Nanobody substitutions against a DsrE family protein

Target, a DsrE family protein from Halobacteriales: MQVVFHHARREEAEHVLANVENLLGDDTVAVEDVAVVANADGVRTLTARSEHAIRVRTLREDDGVRFAACRNSLRSRDIEASALADGVETVPAGVGELARLQDDGYGYVKD

Starting nanobody, numbered sequentially along its chain: QVQLVESGGGLVQAGGSLRLACIASGRHFSNKSMAWFRQAPGKEREFVAAIAGGDGTTYYGESVKGRFTISRDNAKNTVYLQMNRLKPEDTAVYFCAAAALNRRLLYSPEEYNFWGQGTQVTVSS

Computed backbone of the complex, before any changes:
Amino acid sequence: MQVVFHHARREEAEHVLANVENLLGDDTVAVEDVAVVANADGVRTLTARSEHAIRVRTLREDDGVRFAACRNSLRSRDIEASALADGVETVPAGVGELARLQDDGYGYVKD
Amino acid sequence: QVQLVESGGGLVQAGGSLRLACIASGRHFSNKSMAWFRQAPGKEREFVAAIAGGDGTTYYGESVKGRFTISRDNAKNTVYLQMNRLKPEDTAVYFCAAAALNRRLLYSPEEYNFWGQGTQVTVSS
């Protein structure tokens, strides 16, 4: 099973990350890949200064979760890619990545 | 952070058996694909066996198929390698490896995020 979590609303960061963790701990589901794609204000959750930065790093390093930030959303908020937490990827458009992943068979989970 | 600690290596005569264990620290062990690789002096690292996260499907390198068995105990965060009918050619350092998620190319070392320090297995003739 492959799952992509859409994170667009900064205030939902706790829910998104908790749901990722709940999926990874659910022994009834054979998880092959997990991605989190942030756009709009959700990109702020993926910065190095985010209150969630340690949790993001743990999910990425220990659990193999892929995090991607929308470059259009970063640009419109004057956030440099260098301000992202280590290992967070960027994509040209968050919705483009969501579309590509769903076309590749990822299940979509909204925030 | 995931840490892997191997045990069970040693010296054994040809035809003998050994059981390696690898204890994993960290969370979500049942979702991690686990593998054994080995490296003999002067040779490249060789895939030995893997056990997928989730469904527990097993995979074996051709040189060990029928002689080695990989298994896991998710309650103990442990993966095992039972090595039977050992040959001098099995002499190597055996490394435990873990992939953070269930990856498709379980025979490829690049798919594994975490590695143990290795345990020496020596098979005398």

All structures and effects described here come from computation, not experiment.

Round 1. Under Ala100→Ser + Leu101→Ile + Phe114→Ile, all in the nanobody's CDR3, predicted affinity for the target goes down. Neither this variant nor the start can be placed reliably on the target, so contacts cannot explain the drop. The start remains the working design.

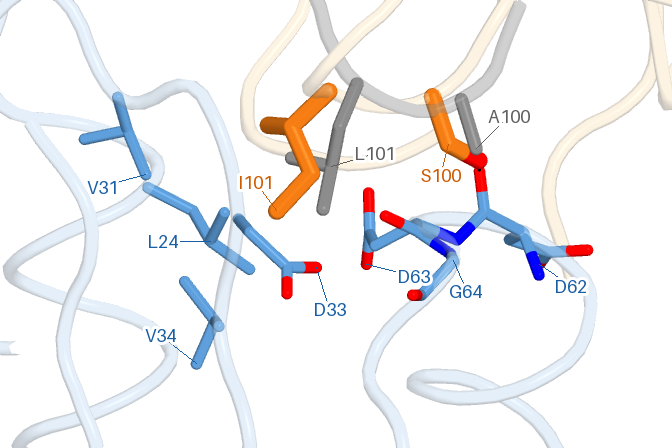
Leu101→Ile and Ala100→Ser near target Leu24, Asp33 and Asp63, with old side chains gray, new ones orange and target residues blue. The close-ups each come from a single predicted structure, whose polar contacts are dashed; the text follows the consensus of the predictions, so the two can differ.

Round 2. The variant assessed here is His28→Gly + Asn31→Arg + Arg103→Lys, spanning CDR1 and CDR3, and its predicted binding is weaker than the working design's. Again there is no dependable interface to interpret, and the substitutions are dropped.

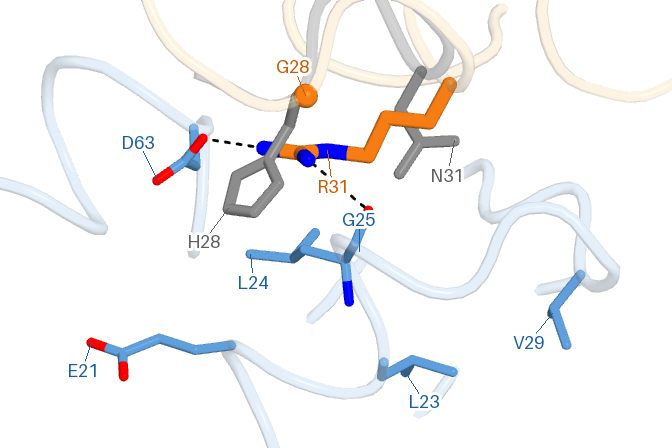
Asn31→Arg and His28→Gly near target Leu24, Gly25 and Asp63.

Round 3. Modelled binding strength for His28→Tyr + Gly54→Val + Asn102→Glu, one substitution per CDR, seems far higher than for the working design. A defined interface appears: Tyr28 lies against target Leu24, Gly25 and Asp63, Val54 against target Ala30, and Glu102 against target Glu32. The larger ring and the valine plausibly cover exposed nonpolar surface, though their contributions cannot be separated. All three substitutions are kept.

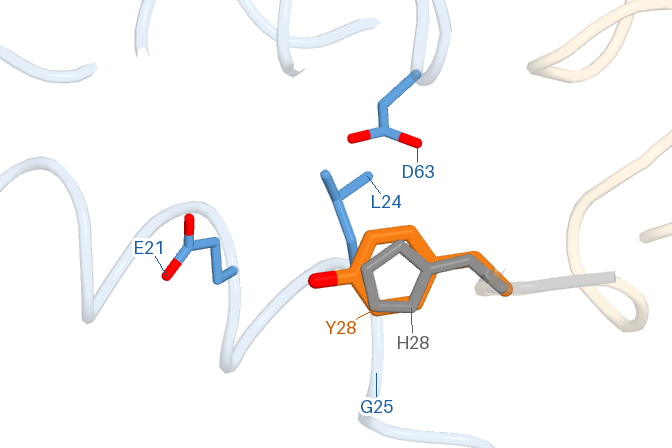
His28→Tyr beside target Glu21, Leu24, Gly25 and Asp63.

Round 4. Under Arg27→Lys + Tyr28→Leu + Asn31→Tyr, in CDR1, predicted affinity falls sharply. Beforehand, Arg27 forms salt bridges with target Glu21 and Asp63, and Asn31 hydrogen-bonds to the backbone of target Leu24. The variant has no reliable placement and is discarded. Lysine may span two carboxylates less well than arginine, and leucine lacks the flat face of Tyr28.

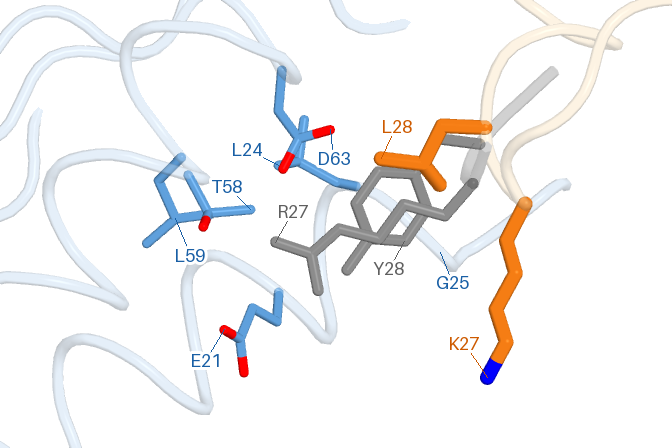
Tyr28→Leu and Arg27→Lys, overlaid on the earlier pose, near target Glu21, Leu24 and Asp63.

Round 5. Next comes Ala100→Pro + Glu102→Ser, in CDR3, whose computed binding is stronger than the working design's. Pro100 retains alanine's contact with target Asp63 and adds target Gly64, while Ser102 only grazes target Val31 and Glu32. Proline may stiffen the loop in a useful shape, but neither substitution is tested alone. Both carry forward.

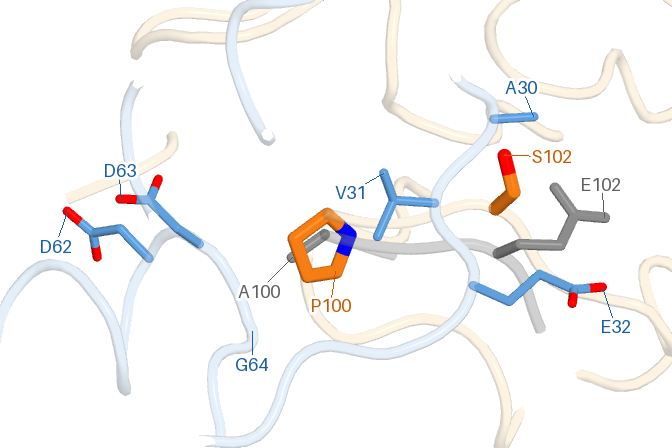
Ala100→Pro and Glu102→Ser near target Glu32, Asp63 and Gly64.

Round 6. Predicted binding strength for Ser30→Asp + Val54→Ser + Phe114→Pro seems far lower than for the working design. In that design, which stays, Ser30 hydrogen-bonds to target Asp27, Val54 covers target Ala30, and Phe114 rests on target Asp62. The variant finds no clear pose, perhaps because it sets one carboxylate against another while giving up two nonpolar contacts.

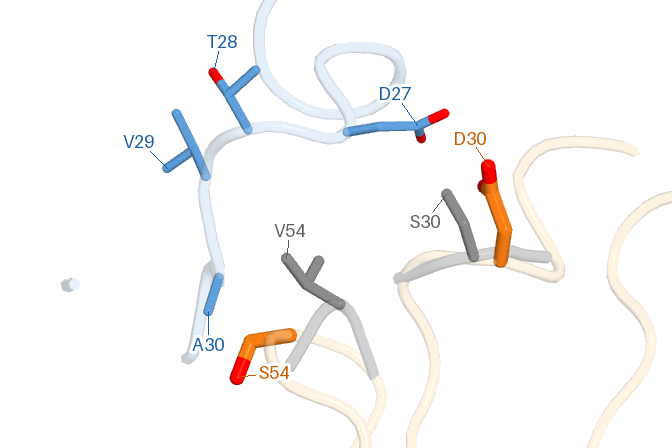
Val54→Ser and Ser30→Asp, overlaid on the earlier pose, near target Asp27 and Ala30.

Round 7. Under Asn31→Lys, in CDR1, predicted affinity goes up. Lysine keeps asparagine's hydrogen bond to the backbone of target Leu24, adds one to that of target Asp26, and forms a salt bridge with target Asp27. It also lies against target Leu24 and Val31, while binder Leu101 gains contact with target Gly64. A long hydrocarbon stem with a positive tip appears to suit this acidic loop, and Lys31 is kept.

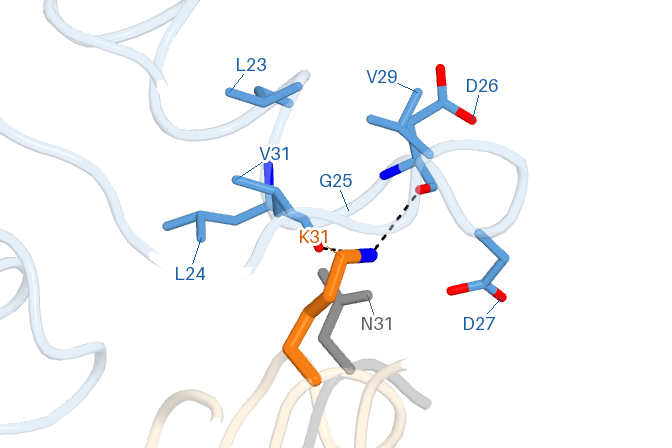
Asn31→Lys among target Leu24, Asp26, Asp27 and Val31.

Round 8. The variant assessed here is Ser108→Leu, in CDR3, and its predicted binding is about on par with the working design's. Neither side chain touches the target steadily, which may explain the indifference, although binder Val54 loses contact with target Ala30. The substitution is not adopted.

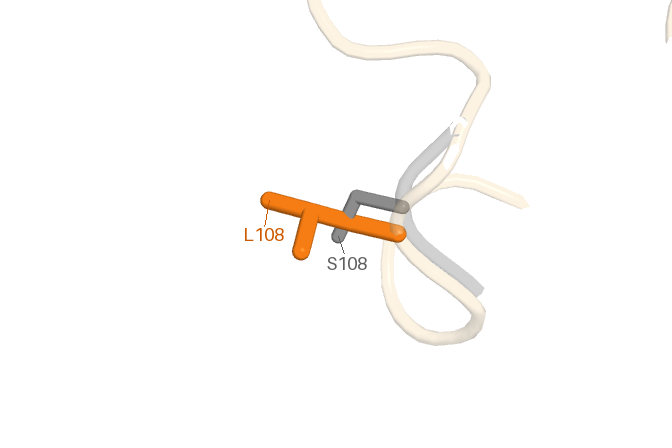
Ser108→Leu, with no target residue close enough to draw.

Round 9. Computed binding strength for Arg27→Glu + Phe114→Trp seems far lower than for the working design. Glu27 loses the salt bridges to target Glu21 and Asp63, and probably repels both. Trp114 reaches target Glu61 as well as Asp62, and binder Lys32 now pairs with target Asp63, but other CDR3 packing is lost. Charge reversal is a likely cause, though not an isolated one. Neither substitution is kept.

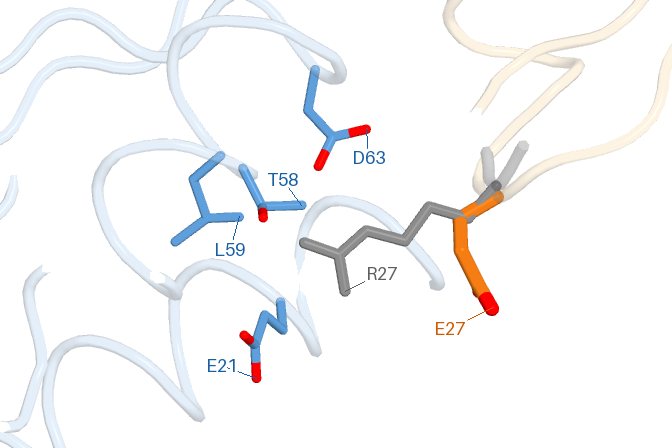
Arg27→Glu near target Glu21, Thr58, Leu59 and Asp63.

Round 10. Under Tyr28→Gly + Lys31→Asn, expected affinity drops steeply. Without its ring, binder position 28 only brushes target Leu24. Asn31 touches target Val31 and bonds to its backbone, but lacks lysine's salt bridge and its bonds to target Leu24 and Asp26. CDR1 seems to need bulk and reach here, and the working design stands.

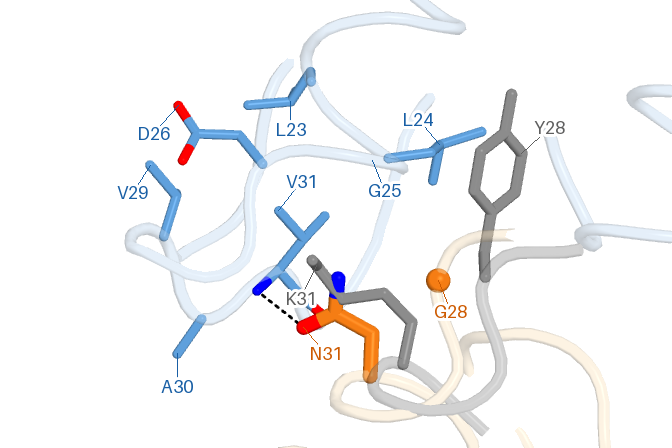
Lys31→Asn and Tyr28→Gly near target Leu24, Asp26 and Val31.

Round 11. For Pro100→Arg + Leu101→Val + Phe114→Thr, modelled binding is much weaker than the working design's. The original CDR3 residues together cover target Glu32, Asp33 and Asp62 through Gly64, whereas the variant cannot be placed with confidence and is dropped. Added positive charge apparently does not offset the altered shape, even on an acidic surface.

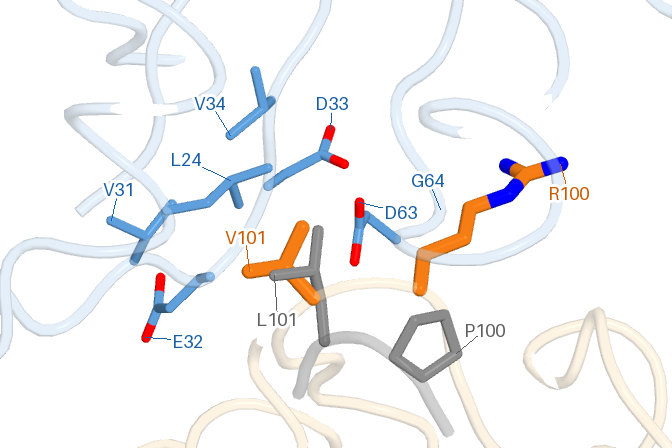
Leu101→Val and Pro100→Arg near target Glu32, Asp33, Asp63 and Gly64.

Round 12. Predicted binding strength for Asp55→Ser + Ser102→Glu + Ser108→Leu seems higher than for the working design. Ser102 touches only target Glu32, while Glu102 adds target Ala30 and a backbone-to-backbone hydrogen bond with target Val31. In CDR2, Ser55 removes a negative charge and just reaches target Ala30; Leu108 still makes no steady contact. Binder Lys31 gains bonds to the backbone of target Leu23 and Val29, and binder Val54 meets target Asp27. All three substitutions are kept. Since round 5 improves while removing Glu102, its value may depend on the accompanying changes.

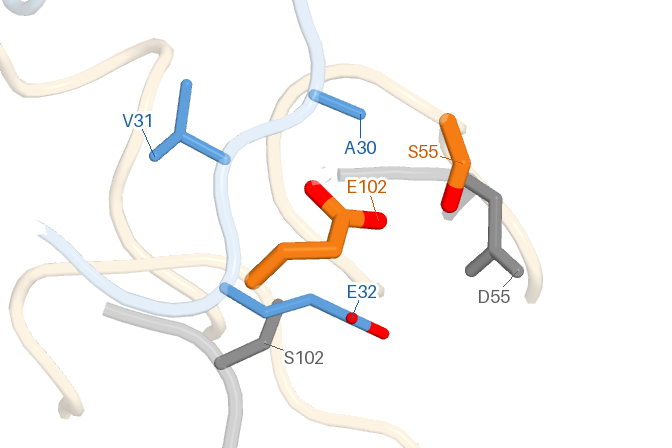
Ser102→Glu and Asp55→Ser beside target Ala30, Val31 and Glu32.

Round 13. Under Ser30→Met + Glu102→Gln + Arg103→Tyr, computed affinity goes far down. Met30 touches target Asp27 without serine's hydrogen bond. Gln102 shifts to target Asp33, abandoning the backbone bond with target Val31, and Tyr103 loses arginine's faint contact with target Glu32. Contacts also change elsewhere, suggesting that the whole nanobody sits differently. The variant is set aside.

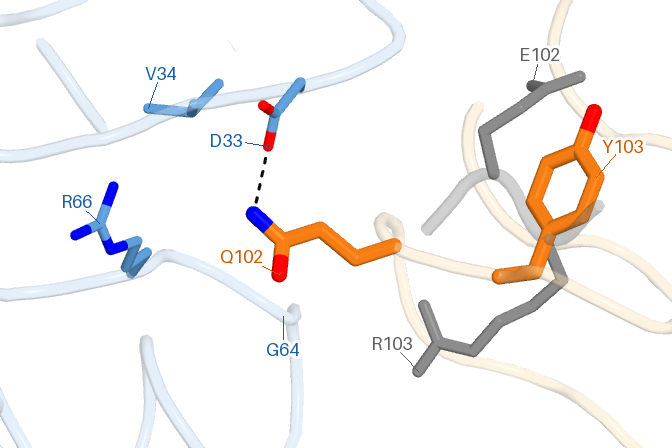
Glu102→Gln and Arg103→Tyr, with the old binder overlaid on the new pose, near target Asp33, Val34 and Arg66.

Round 14. The variant assessed here is Leu101→Val + Glu102→Asp, and its predicted binding is far weaker than the working design's. Each side chain keeps its character but loses a carbon. Val101 holds target Glu32 but no longer Asp33, and Asp102 merely skims target Ala30 through Glu32, without the backbone bond. Length appears to matter in this part of CDR3, and both substitutions are dropped.

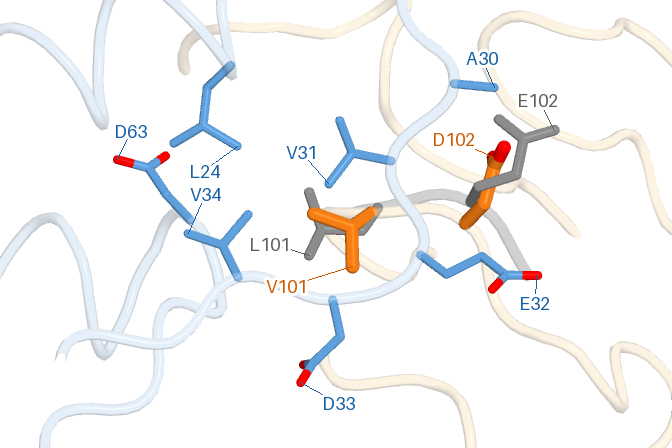
Leu101→Val and Glu102→Asp near target Ala30, Val31, Glu32 and Asp33.

Round 15. Modelled binding strength for Tyr28→Asp + Phe114→Leu seems much lower than for the working design. The rings that cover target Leu24, Gly25, Asp62 and Asp63 are gone, and no trustworthy pose remains. Asp28 may also repel target Asp63. The working design is unchanged.

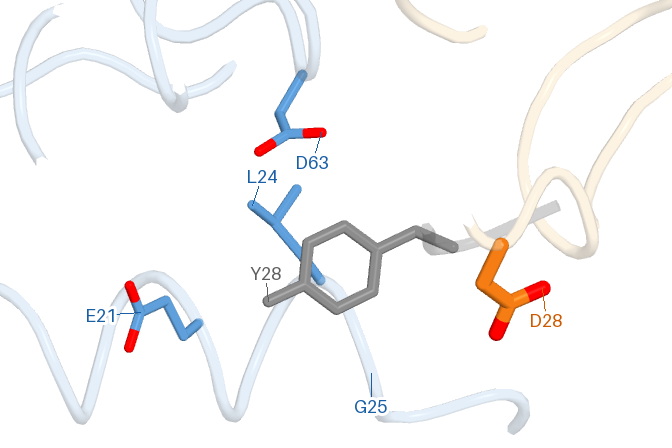
Tyr28→Asp, overlaid on the earlier pose, near target Leu24, Gly25 and Asp63.

Round 16. Under Pro100→Tyr + Leu101→Asp + Phe114→Trp, predicted affinity falls heavily. The variant has no settled placement, so any explanation is tentative. Aspartate would put negative charge where leucine meets target Glu32 and Asp33, and two larger side chains may crowd target Asp62 through Gly64. Nothing is carried forward.

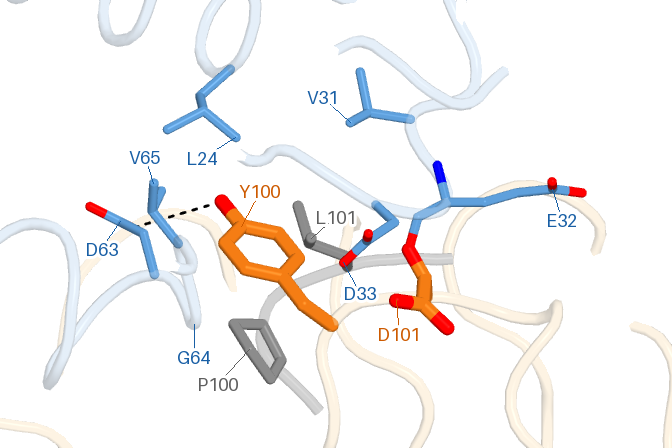
Pro100→Tyr and Leu101→Asp near target Glu32, Asp33, Asp63 and Gly64.

Round 17. Next comes Glu102→Trp + Phe114→His, whose expected binding is far weaker than the working design's. Trp102 keeps only the contact with target Glu32, and His114 scarcely reaches target Glu61 and Asp62. Binder Lys31 also loses its bonds to target Leu23 and Val29, perhaps because the changes in CDR3 displace CDR1. The pair is discarded.

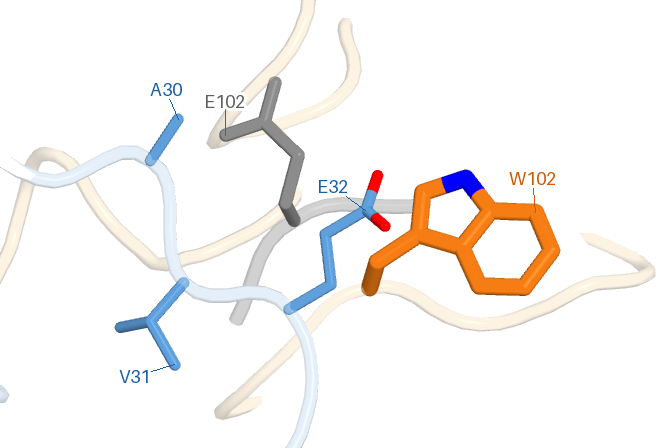
Glu102→Trp beside target Ala30, Val31 and Glu32.

Round 18. Predicted binding strength for Pro100→Ile + Leu101→Phe + Glu102→Arg seems far lower than for the working design. Phe101 spreads over more of the target, and Arg102 keeps the backbone bond while forming a salt bridge with target Glu32. However, Ile100 loses target Gly64, binder Lys31 lifts off target Leu24 and Val31, and binder Val54 leaves target Asp27. Local gains may come at the expense of neighbouring loops, and the variant is dropped.

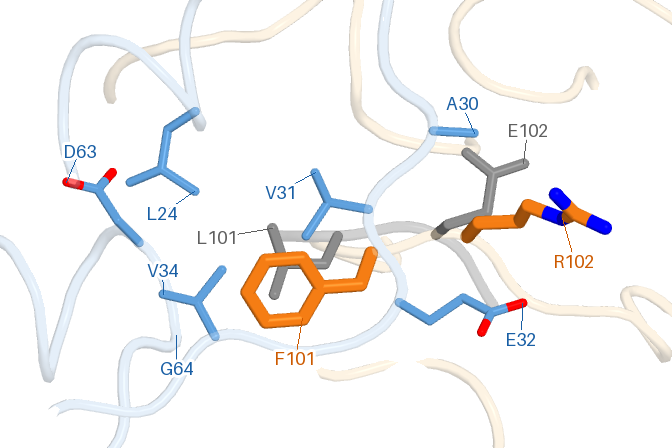
Leu101→Phe and Glu102→Arg near target Leu24, Val31, Glu32 and Val34.

The best design is that of round 12, predicted to bind far more strongly than the start. It carries His28→Tyr + Asn31→Lys + Gly54→Val + Asp55→Ser + Ala100→Pro + Asn102→Glu + Ser108→Leu.

Final sequence: QVQLVESGGGLVQAGGSLRLACIASGRYFSKKSMAWFRQAPGKEREFVAAIAGVSGTTYYGESVKGRFTISRDNAKNTVYLQMNRLKPEDTAVYFCAAAPLERRLLYLPEEYNFWGQGTQVTVSS

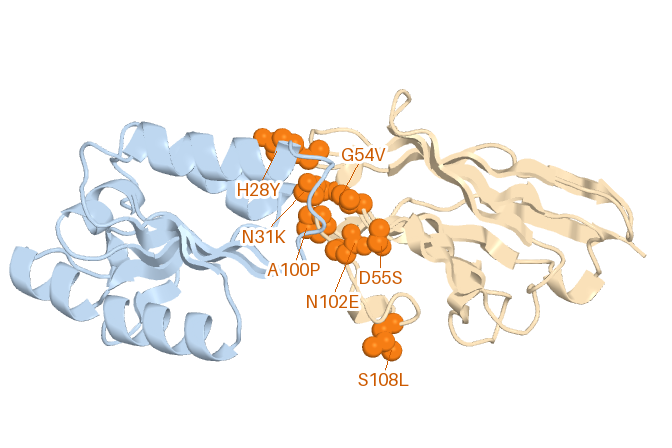
The final complex, with the target pale blue, the binder pale orange and side chains that differ from the start as orange spheres.

On this acidic site, the predictions favor a CDR1 with Arg27 bridging target Glu21 and Asp63, an aromatic ring at 28 over target Leu24 and Gly25, and a small hydrogen-bond donor at 30 for target Asp27. Lys31, reaching the target's backbone, is the one gain shown by a lone substitution. In CDR2 and CDR3, they favor a compact nonpolar residue at 54, proline at 100, leucine at 101 and phenylalanine at 114. Binder position 102 tolerates serine, but the best design has glutamate, with its backbone bonded to target Val31.

The predictions disfavor variants that put acids at binder positions 27, 28, 30 or 101, remove the ring at 28 or 114, or add bulk at 100 through 102. These preferences come from combined substitutions, so each is an inference.